Redesigning a Minibinder Against Ribosomal Protein bS6

The starting design was a helical minibinder of 92 residues directed against bS6, a protein of the small subunit of the bacterial ribosome. All structures and binding outcomes described here were computed, not measured.

Target sequence: MNAYELTVVLPGKITPAKKKQVLEKIESLIKTLKGKVKKIEEWGEIELAYTIKKNTTGFFLHFILELESKSGKILNSKFRLEEDIIRYLLIKGGDL

Starting binder: MNIKSFEDFVKFAEELIKQFMKQLANGDPKDVRKALAEALKNQGFSKDEAKKLVIIFLLFVSRGYEEGISAEEVKDEFLAQLAAFLKKRKQQ

This is the structural model for those sequences.
């Protein structure tokens, strides 16, 4: 079990209903991987100097997680299928 | 007007990007994250701003690798992002 930071970027104009659905999917996936969500921070809408999939703003979610090291590939494959996740970044943070 | 201070920060950010690219080739990006965060705080960004900017920087670099965007273009995009954050701070 290792410490990870996950950043997920959604379209800046995402509806509250879709945001809730994405959050629930992420939390459910972490639970299925036998990980733990230590903290969720909603950084909110941030205007980007570069467009991401035709979005000029992104809604940023930042997670502090505990995951097994093999979970990264599974998260990657699941996030690529999610239309509302326009970018994501998983960083191994060492022991928290 | 503090144009010289901003120009010094831009030069520092360029050096930090170069060091980050070198350290990716040689090992552990954790030291680059710490260096960037400290540099940003020394330039007057808050702890929260520095945390967010470090993550945004890493997103820009990762996009560069995935999409084949040059390191120079990634640098220009990040510098534009820094300028946007500085503009918010000067709204008084």
């Amino acid at each position: 079990m290792n410490a990870y930071e996950l950043t997920v970027v959604l379209p800046g104009k995402i509806t509250p209903a879709k945001k809730k659905q994405v959050l629930e999917k992420i939390e459910s996936l972490i639970k299925t991987l036998k990980g733990k969500v230590k903290k969720i921070e909603e950084w909110g809408e941030i205007e980007l100097a570069y467009t991401i999939k035709k979005n000029t703003t992104g809604f940023f979610l930042h997670f502090i997680l505990e995951l097994e090291s093999k979970s990264g590939k599974i998260l990657n494959s699941k996030f690529r299928l999610e239309e509302d996740i326009i970018r994501y970044l998983l960083i191994k943070g060492g022991d928290l | 007007m503090n144009i010289k201070s901003f120009e010094d920060f831009v030069k520092f950010a360029e050096e930090l990007i170069k060091q980050f690219m070198k350290q990716l080739a040689n090992g552990d990006p954790k030291d680059v994250r710490k260096a960037l965060a400290e540099a940003l705080k020394n330039q007057g960004f808050s702890k929260d701003e520095a945390k967010k900017l470090v993550i945004i920087f890493l997103l820009f670099v990762s996009r560069g690798y995935e999409e084949g965007i040059s390191a120079e273009e990634v640098k220009d995009e990040f510098l534009a992002q820094l300028a946007a954050f500085l503009k918010k701070r000067k709204q008084q």

The binder lay across the target's β-sheet. From its third helix, Ile55, Ile56, Leu58 and Leu59 covered a largely hydrophobic patch including target Trp43, Phe60 and Leu89. Binder Arg33, Lys51 and Glu66 formed salt bridges with target Glu5, Glu41 and Arg87, respectively, while the fourth helix ran beside the target loop bearing Ala49 and Tyr50. Each mutant was made from the running best, initially this design, and compared with it.

1. The first mutant changed binder isoleucine 69 to valine, at a loop position without lasting contact with the target. The variant was predicted to keep its affinity. Valine also stayed clear of the target, so the missing methyl group probably mattered little, although binder Phe60 now met target Tyr50. The replacement was not retained.

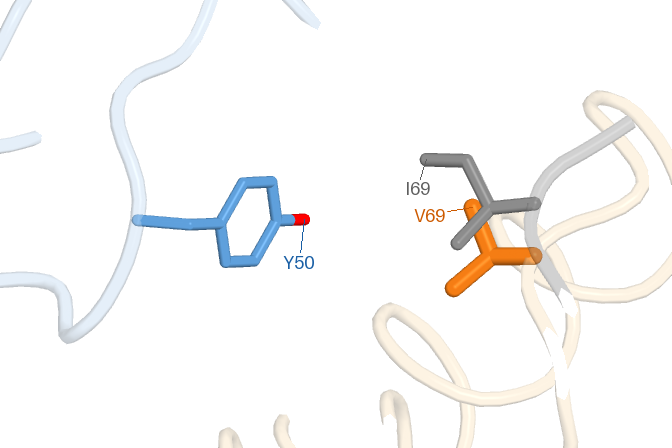
Isoleucine 69 to valine near target Tyr50, with the old side chain gray, the new one orange and target residues blue, as in all close-ups. In every panel, a dashed line is a polar contact in that particular model; the text follows the consensus of the predictions, so the two can differ.

2. In the fourth helix, Glu77 rested against target Tyr50. After replacement of glutamate 77 to alanine, predicted binding remained comparable. Alanine still reached the ring, suggesting that the carboxylate was dispensable. Elsewhere, binder Lys51 switched from target Glu41 to Glu5, which binder Arg33 released. The running best stood.

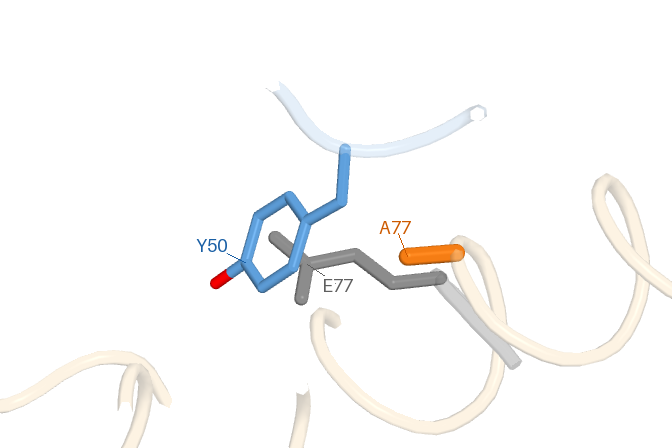
Glutamate 77 to alanine, with target Tyr50.

3. This mutant combined isoleucine 56 to tryptophan with glutamine 81 to asparagine. Ile56 had touched target Phe60, while Gln81 lay against target Ala49 and hydrogen-bonded to the backbone of Glu47 and Ala49. With both in the sequence, expected affinity was far lower, and the binder could not be placed reliably. Tryptophan may have crowded the interface, or the shorter amide may have fallen short of the backbone; the effects could not be separated. Both were discarded.

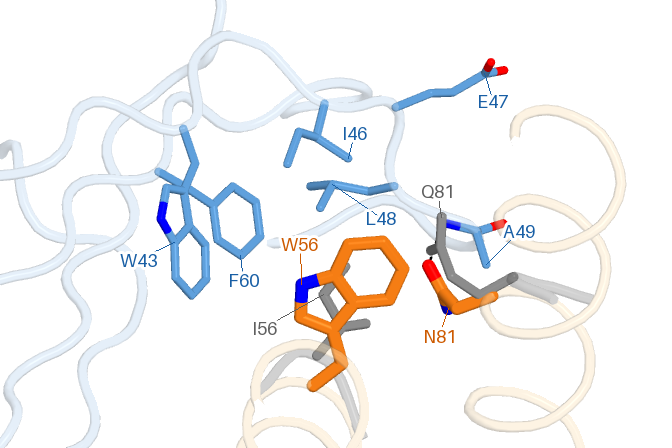
Isoleucine 56 to tryptophan and glutamine 81 to asparagine, with target Trp43, Ile46 to Ala49, and Phe60.

4. The next replacement was alanine 84 to isoleucine, at a fourth-helix position that made no persistent contact. The variant gained predicted affinity. Isoleucine reached target Glu47 and Ala49, plausibly burying surface that a methyl group could not cover. Binder Phe60 also took over from Glu77 against target Tyr50. This mutant became the running best.

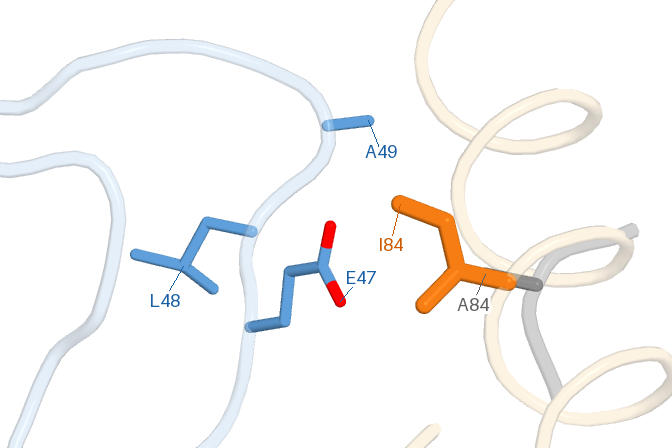
Alanine 84 to isoleucine, with target Glu47, Leu48 and Ala49.

5. Changing glutamine 81 to methionine altered the side chain bonded to the backbone of target Glu47 and Ala49. Modelled binding deteriorated sharply, and no dependable binding mode emerged. Methionine is similar in length but has no amide, so lost hydrogen bonds were the likely cause. Glutamine stayed.

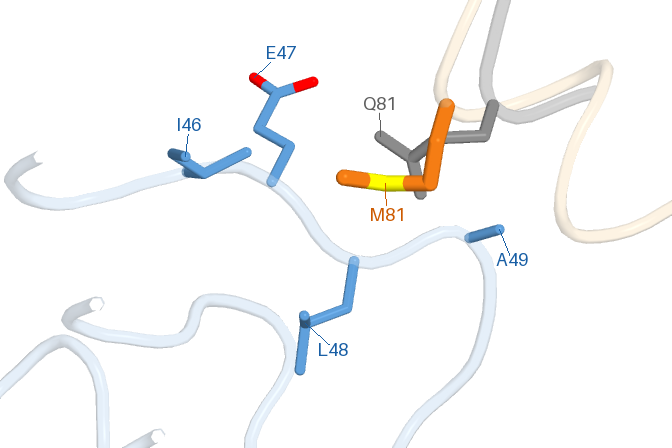
Glutamine 81 to methionine, with target Ile46 to Ala49.

6. The same backbone-binding residue was then changed from glutamine 81 to isoleucine. Expected affinity was much lower, and the binder's position was uncertain. A branched hydrocarbon presumably left the target's peptide groups without a polar partner. The mutant was set aside.

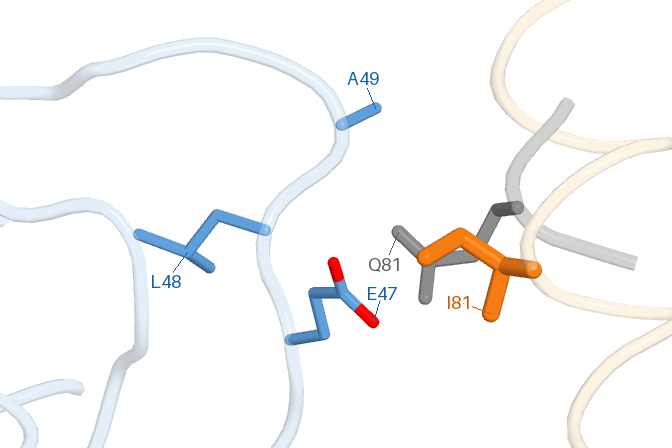
Glutamine 81 to isoleucine, with target Glu47, Leu48 and Ala49.

7. Replacing lysine 51 to glutamate reversed a charge in the third helix, where lysine had paired with target Glu41 and leaned on Trp43. The variant kept roughly the same predicted affinity. This was despite the new carboxylate lying near Glu41 and binder Ile55 losing touch with target His62. The salt bridge may have been worth little, as is common where water competes for charged groups. Lysine was retained.

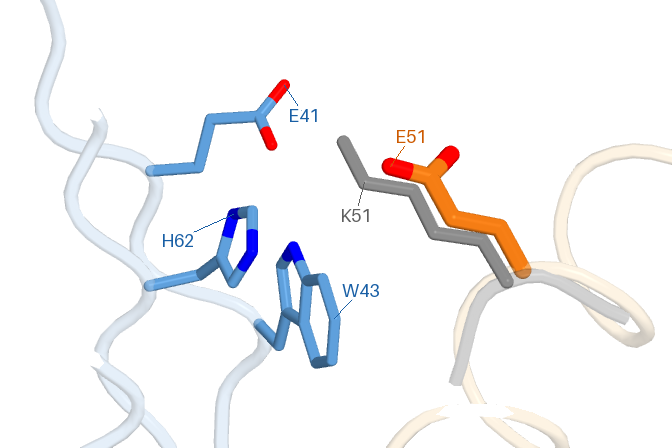
Lysine 51 to glutamate, with target Glu41, Trp43 and His62.

8. The next mutant changed binder phenylalanine 60 to tryptophan, enlarging a third-helix ring that lay against target Tyr50. Computed binding remained comparable. Tryptophan met target Ile52 instead, and binder Arg63 moved from Tyr50 to Arg87, while binder Ser62 lost its hydrogen bond to Arg87. Gains and losses apparently balanced, and the running best was unchanged.

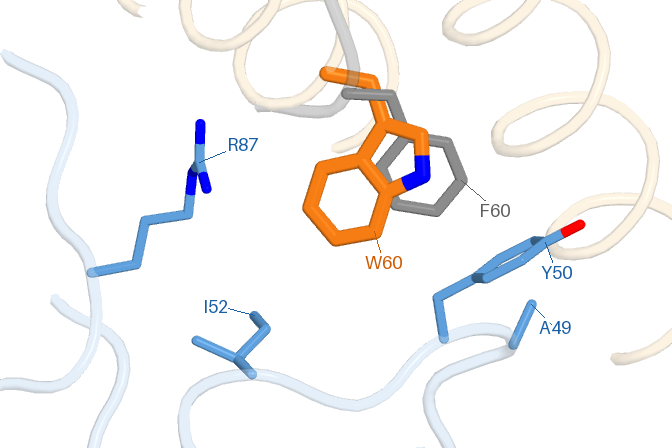
Phenylalanine 60 to tryptophan, with target Ala49, Tyr50, Ile52 and Arg87.

9. Here lysine 30 to glutamate accompanied glutamine 81 to isoleucine. Lys30, in the second helix, had only grazed target Lys92 to Gly94, whereas Gln81 held the loop backbone. Expected affinity was far lower, with no trustworthy placement of the binder. Isoleucine 81 had done this alone, so the charge reversal offered no evident rescue and its own effect remained unknown. Neither was kept.

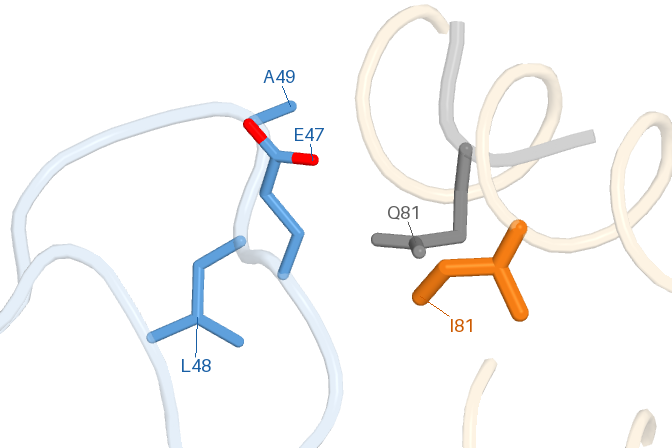
Glutamine 81 to isoleucine, with target Glu47, Leu48 and Ala49.

10. The replacement asparagine 26 to phenylalanine fell in a binder loop, at a residue with no regular target partner. The variant gained predicted affinity. The ring had no lasting partner either, and the only added contact joined binder Phe60 to target Ala49. The contacts did not clearly explain the gain. This mutant became the running best.

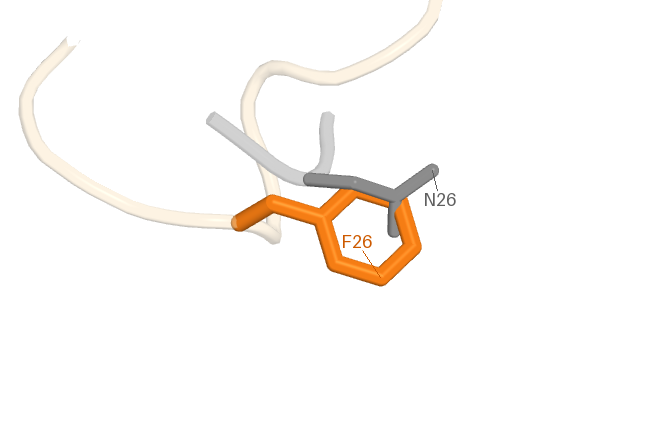
Asparagine 26 to phenylalanine, with the old binder overlaid on the new pose and no target residue close enough to draw.

11. Changing isoleucine 84 to leucine moved the branch point of the side chain covering target Glu47 and Ala49. Modelled binding remained comparable. Leucine preserved those contacts and added Leu48, suggesting that hydrophobic bulk mattered more here than exact shape. Isoleucine stayed.

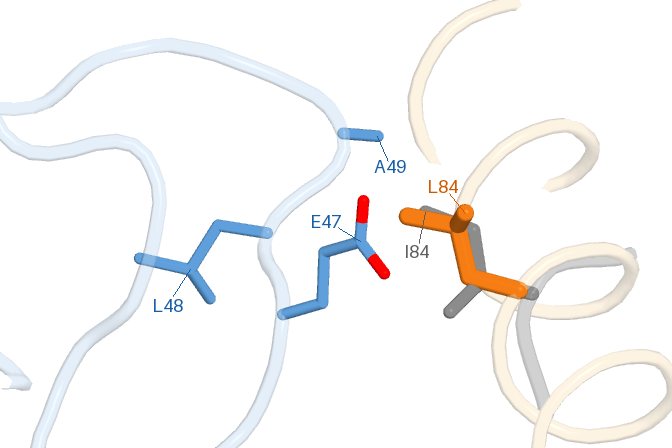
Isoleucine 84 to leucine, with target Glu47, Leu48 and Ala49.

12. Binder Asp28 lightly brushed target Ile91 and Lys92 from a loop. With aspartate 28 to serine in the sequence, expected affinity was essentially unchanged. Serine merely skimmed target Leu96, so neither side chain seemed to contribute much. The replacement was dropped.

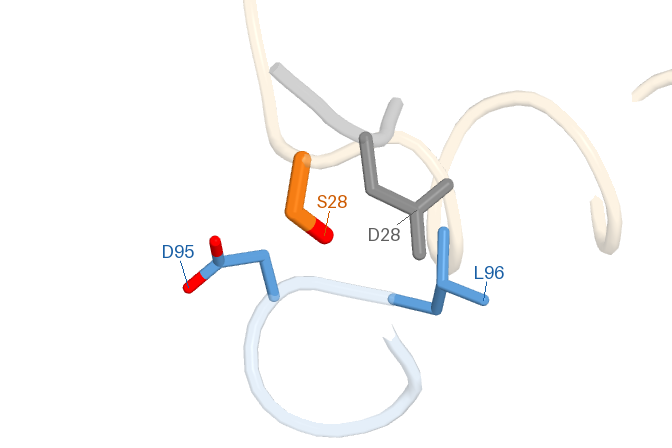
Aspartate 28 to serine, with target Asp95 and Leu96 and the old binder overlaid on the new pose.

13. This mutant paired leucine 58 to valine with phenylalanine 85 to methionine. The original residues had lain against target Leu89 and Ile46, respectively. The variant lost much of its predicted affinity. Valine still touched Leu89, but methionine did not hold Ile46. Binder Arg33 left target Glu5 for Asp95, and binder Lys51 lost Glu41 and Trp43. Reduced hydrophobic bulk may have loosened the fit, though neither replacement could be blamed alone. Both were discarded.

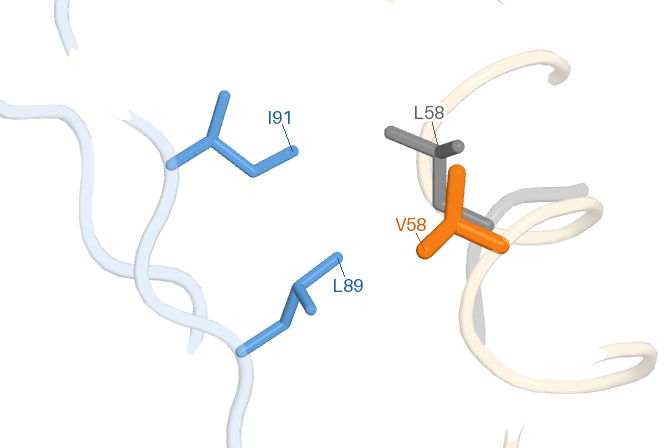
Leucine 58 to valine, with target Leu89 and Ile91.

14. The change of glutamine 81 to tyrosine put a phenol in place of the amide bonded to target Glu47 and Ala49. Computed binding deteriorated severely, leaving the arrangement of the complex in doubt. Tyrosine can hydrogen-bond, but its rigid ring probably could not reproduce glutamine's geometry. The running best stood.

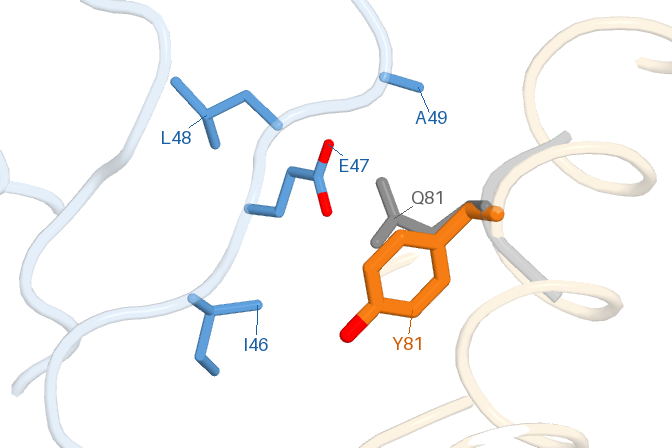
Glutamine 81 to tyrosine, with target Ile46 to Ala49.

15. The replacements glycine 27 to glutamate and arginine 63 to methionine were made together. Gly27, in a loop, had no consistent contact, while Arg63, in the third helix, rested on target Tyr50. Expected affinity was higher. Methionine nestled among target Tyr50, Ile52 and Arg87, where a flexible, uncharged chain may have suited the hydrophobic surface and avoided repelling the arginine. Glu27 only brushed target Ile91 and Lys92, but its neighbors Phe26 and Asp28 now reached target Leu89 and Ile91, with Asp28 also approaching the like-charged Glu5. Either replacement could have contributed, and both entered the running best.

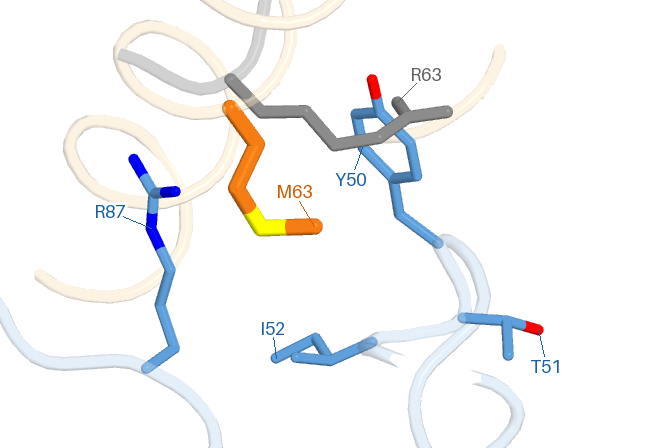
Arginine 63 to methionine, with target Tyr50, Thr51, Ile52 and Arg87.

16. In the fourth helix, Ala80 made glancing contact with target Ala49. The alanine 80 to leucine variant lost predicted affinity heavily. Leucine found no stable partner, the binder shifted, and its Phe26 and Asp28 lost their target contacts. The larger side chain probably did not fit so close to the target loop. Alanine stayed.

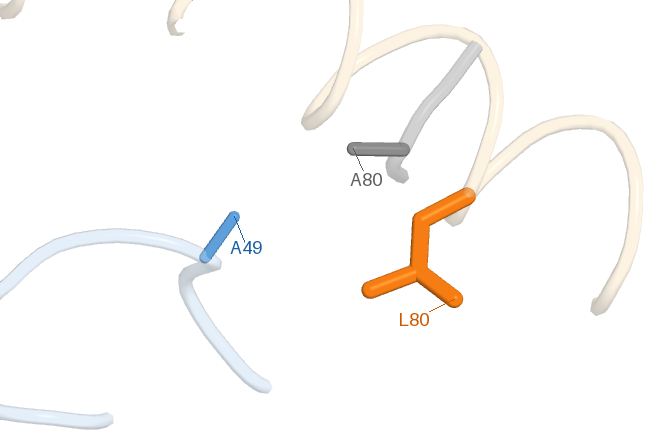
Alanine 80 to leucine, with target Ala49.

The overall best was mutant 15, carrying Phe26, Glu27, Met63 and Ile84. It was predicted to bind far better than the starting design, and its interface was modelled with confidence.

Final binder: MNIKSFEDFVKFAEELIKQFMKQLAFEDPKDVRKALAEALKNQGFSKDEAKKLVIIFLLFVSMGYEEGISAEEVKDEFLAQLAIFLKKRKQQ

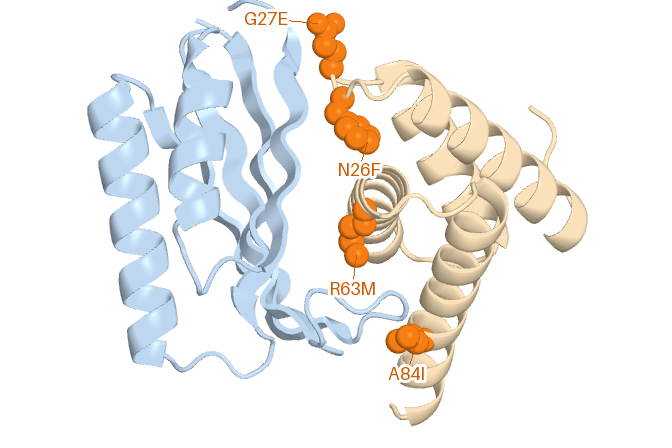
The final complex, with the target pale blue, the binder pale orange and side chains that differ from the start as orange spheres.

The predictions favored a binder that covered the target's sheet with hydrophobic side chains, notably at binder positions 55, 56 and 59, and gripped the adjoining loop backbone with Gln81. No substitute tried for that glutamine held up, although asparagine was tested only in a pair. Around it, they favored a small residue at 80 and a larger aliphatic one at 84. Phe26 helped for unclear reasons, and Met63, beside target Tyr50, Ile52 and Arg87, was favored together with Glu27. The charges at binder positions 28, 51 and 77 appeared to matter little. The changes to avoid were removing the amide at 81, enlarging residue 80, and replacing Leu58 and Phe85 together with smaller side chains.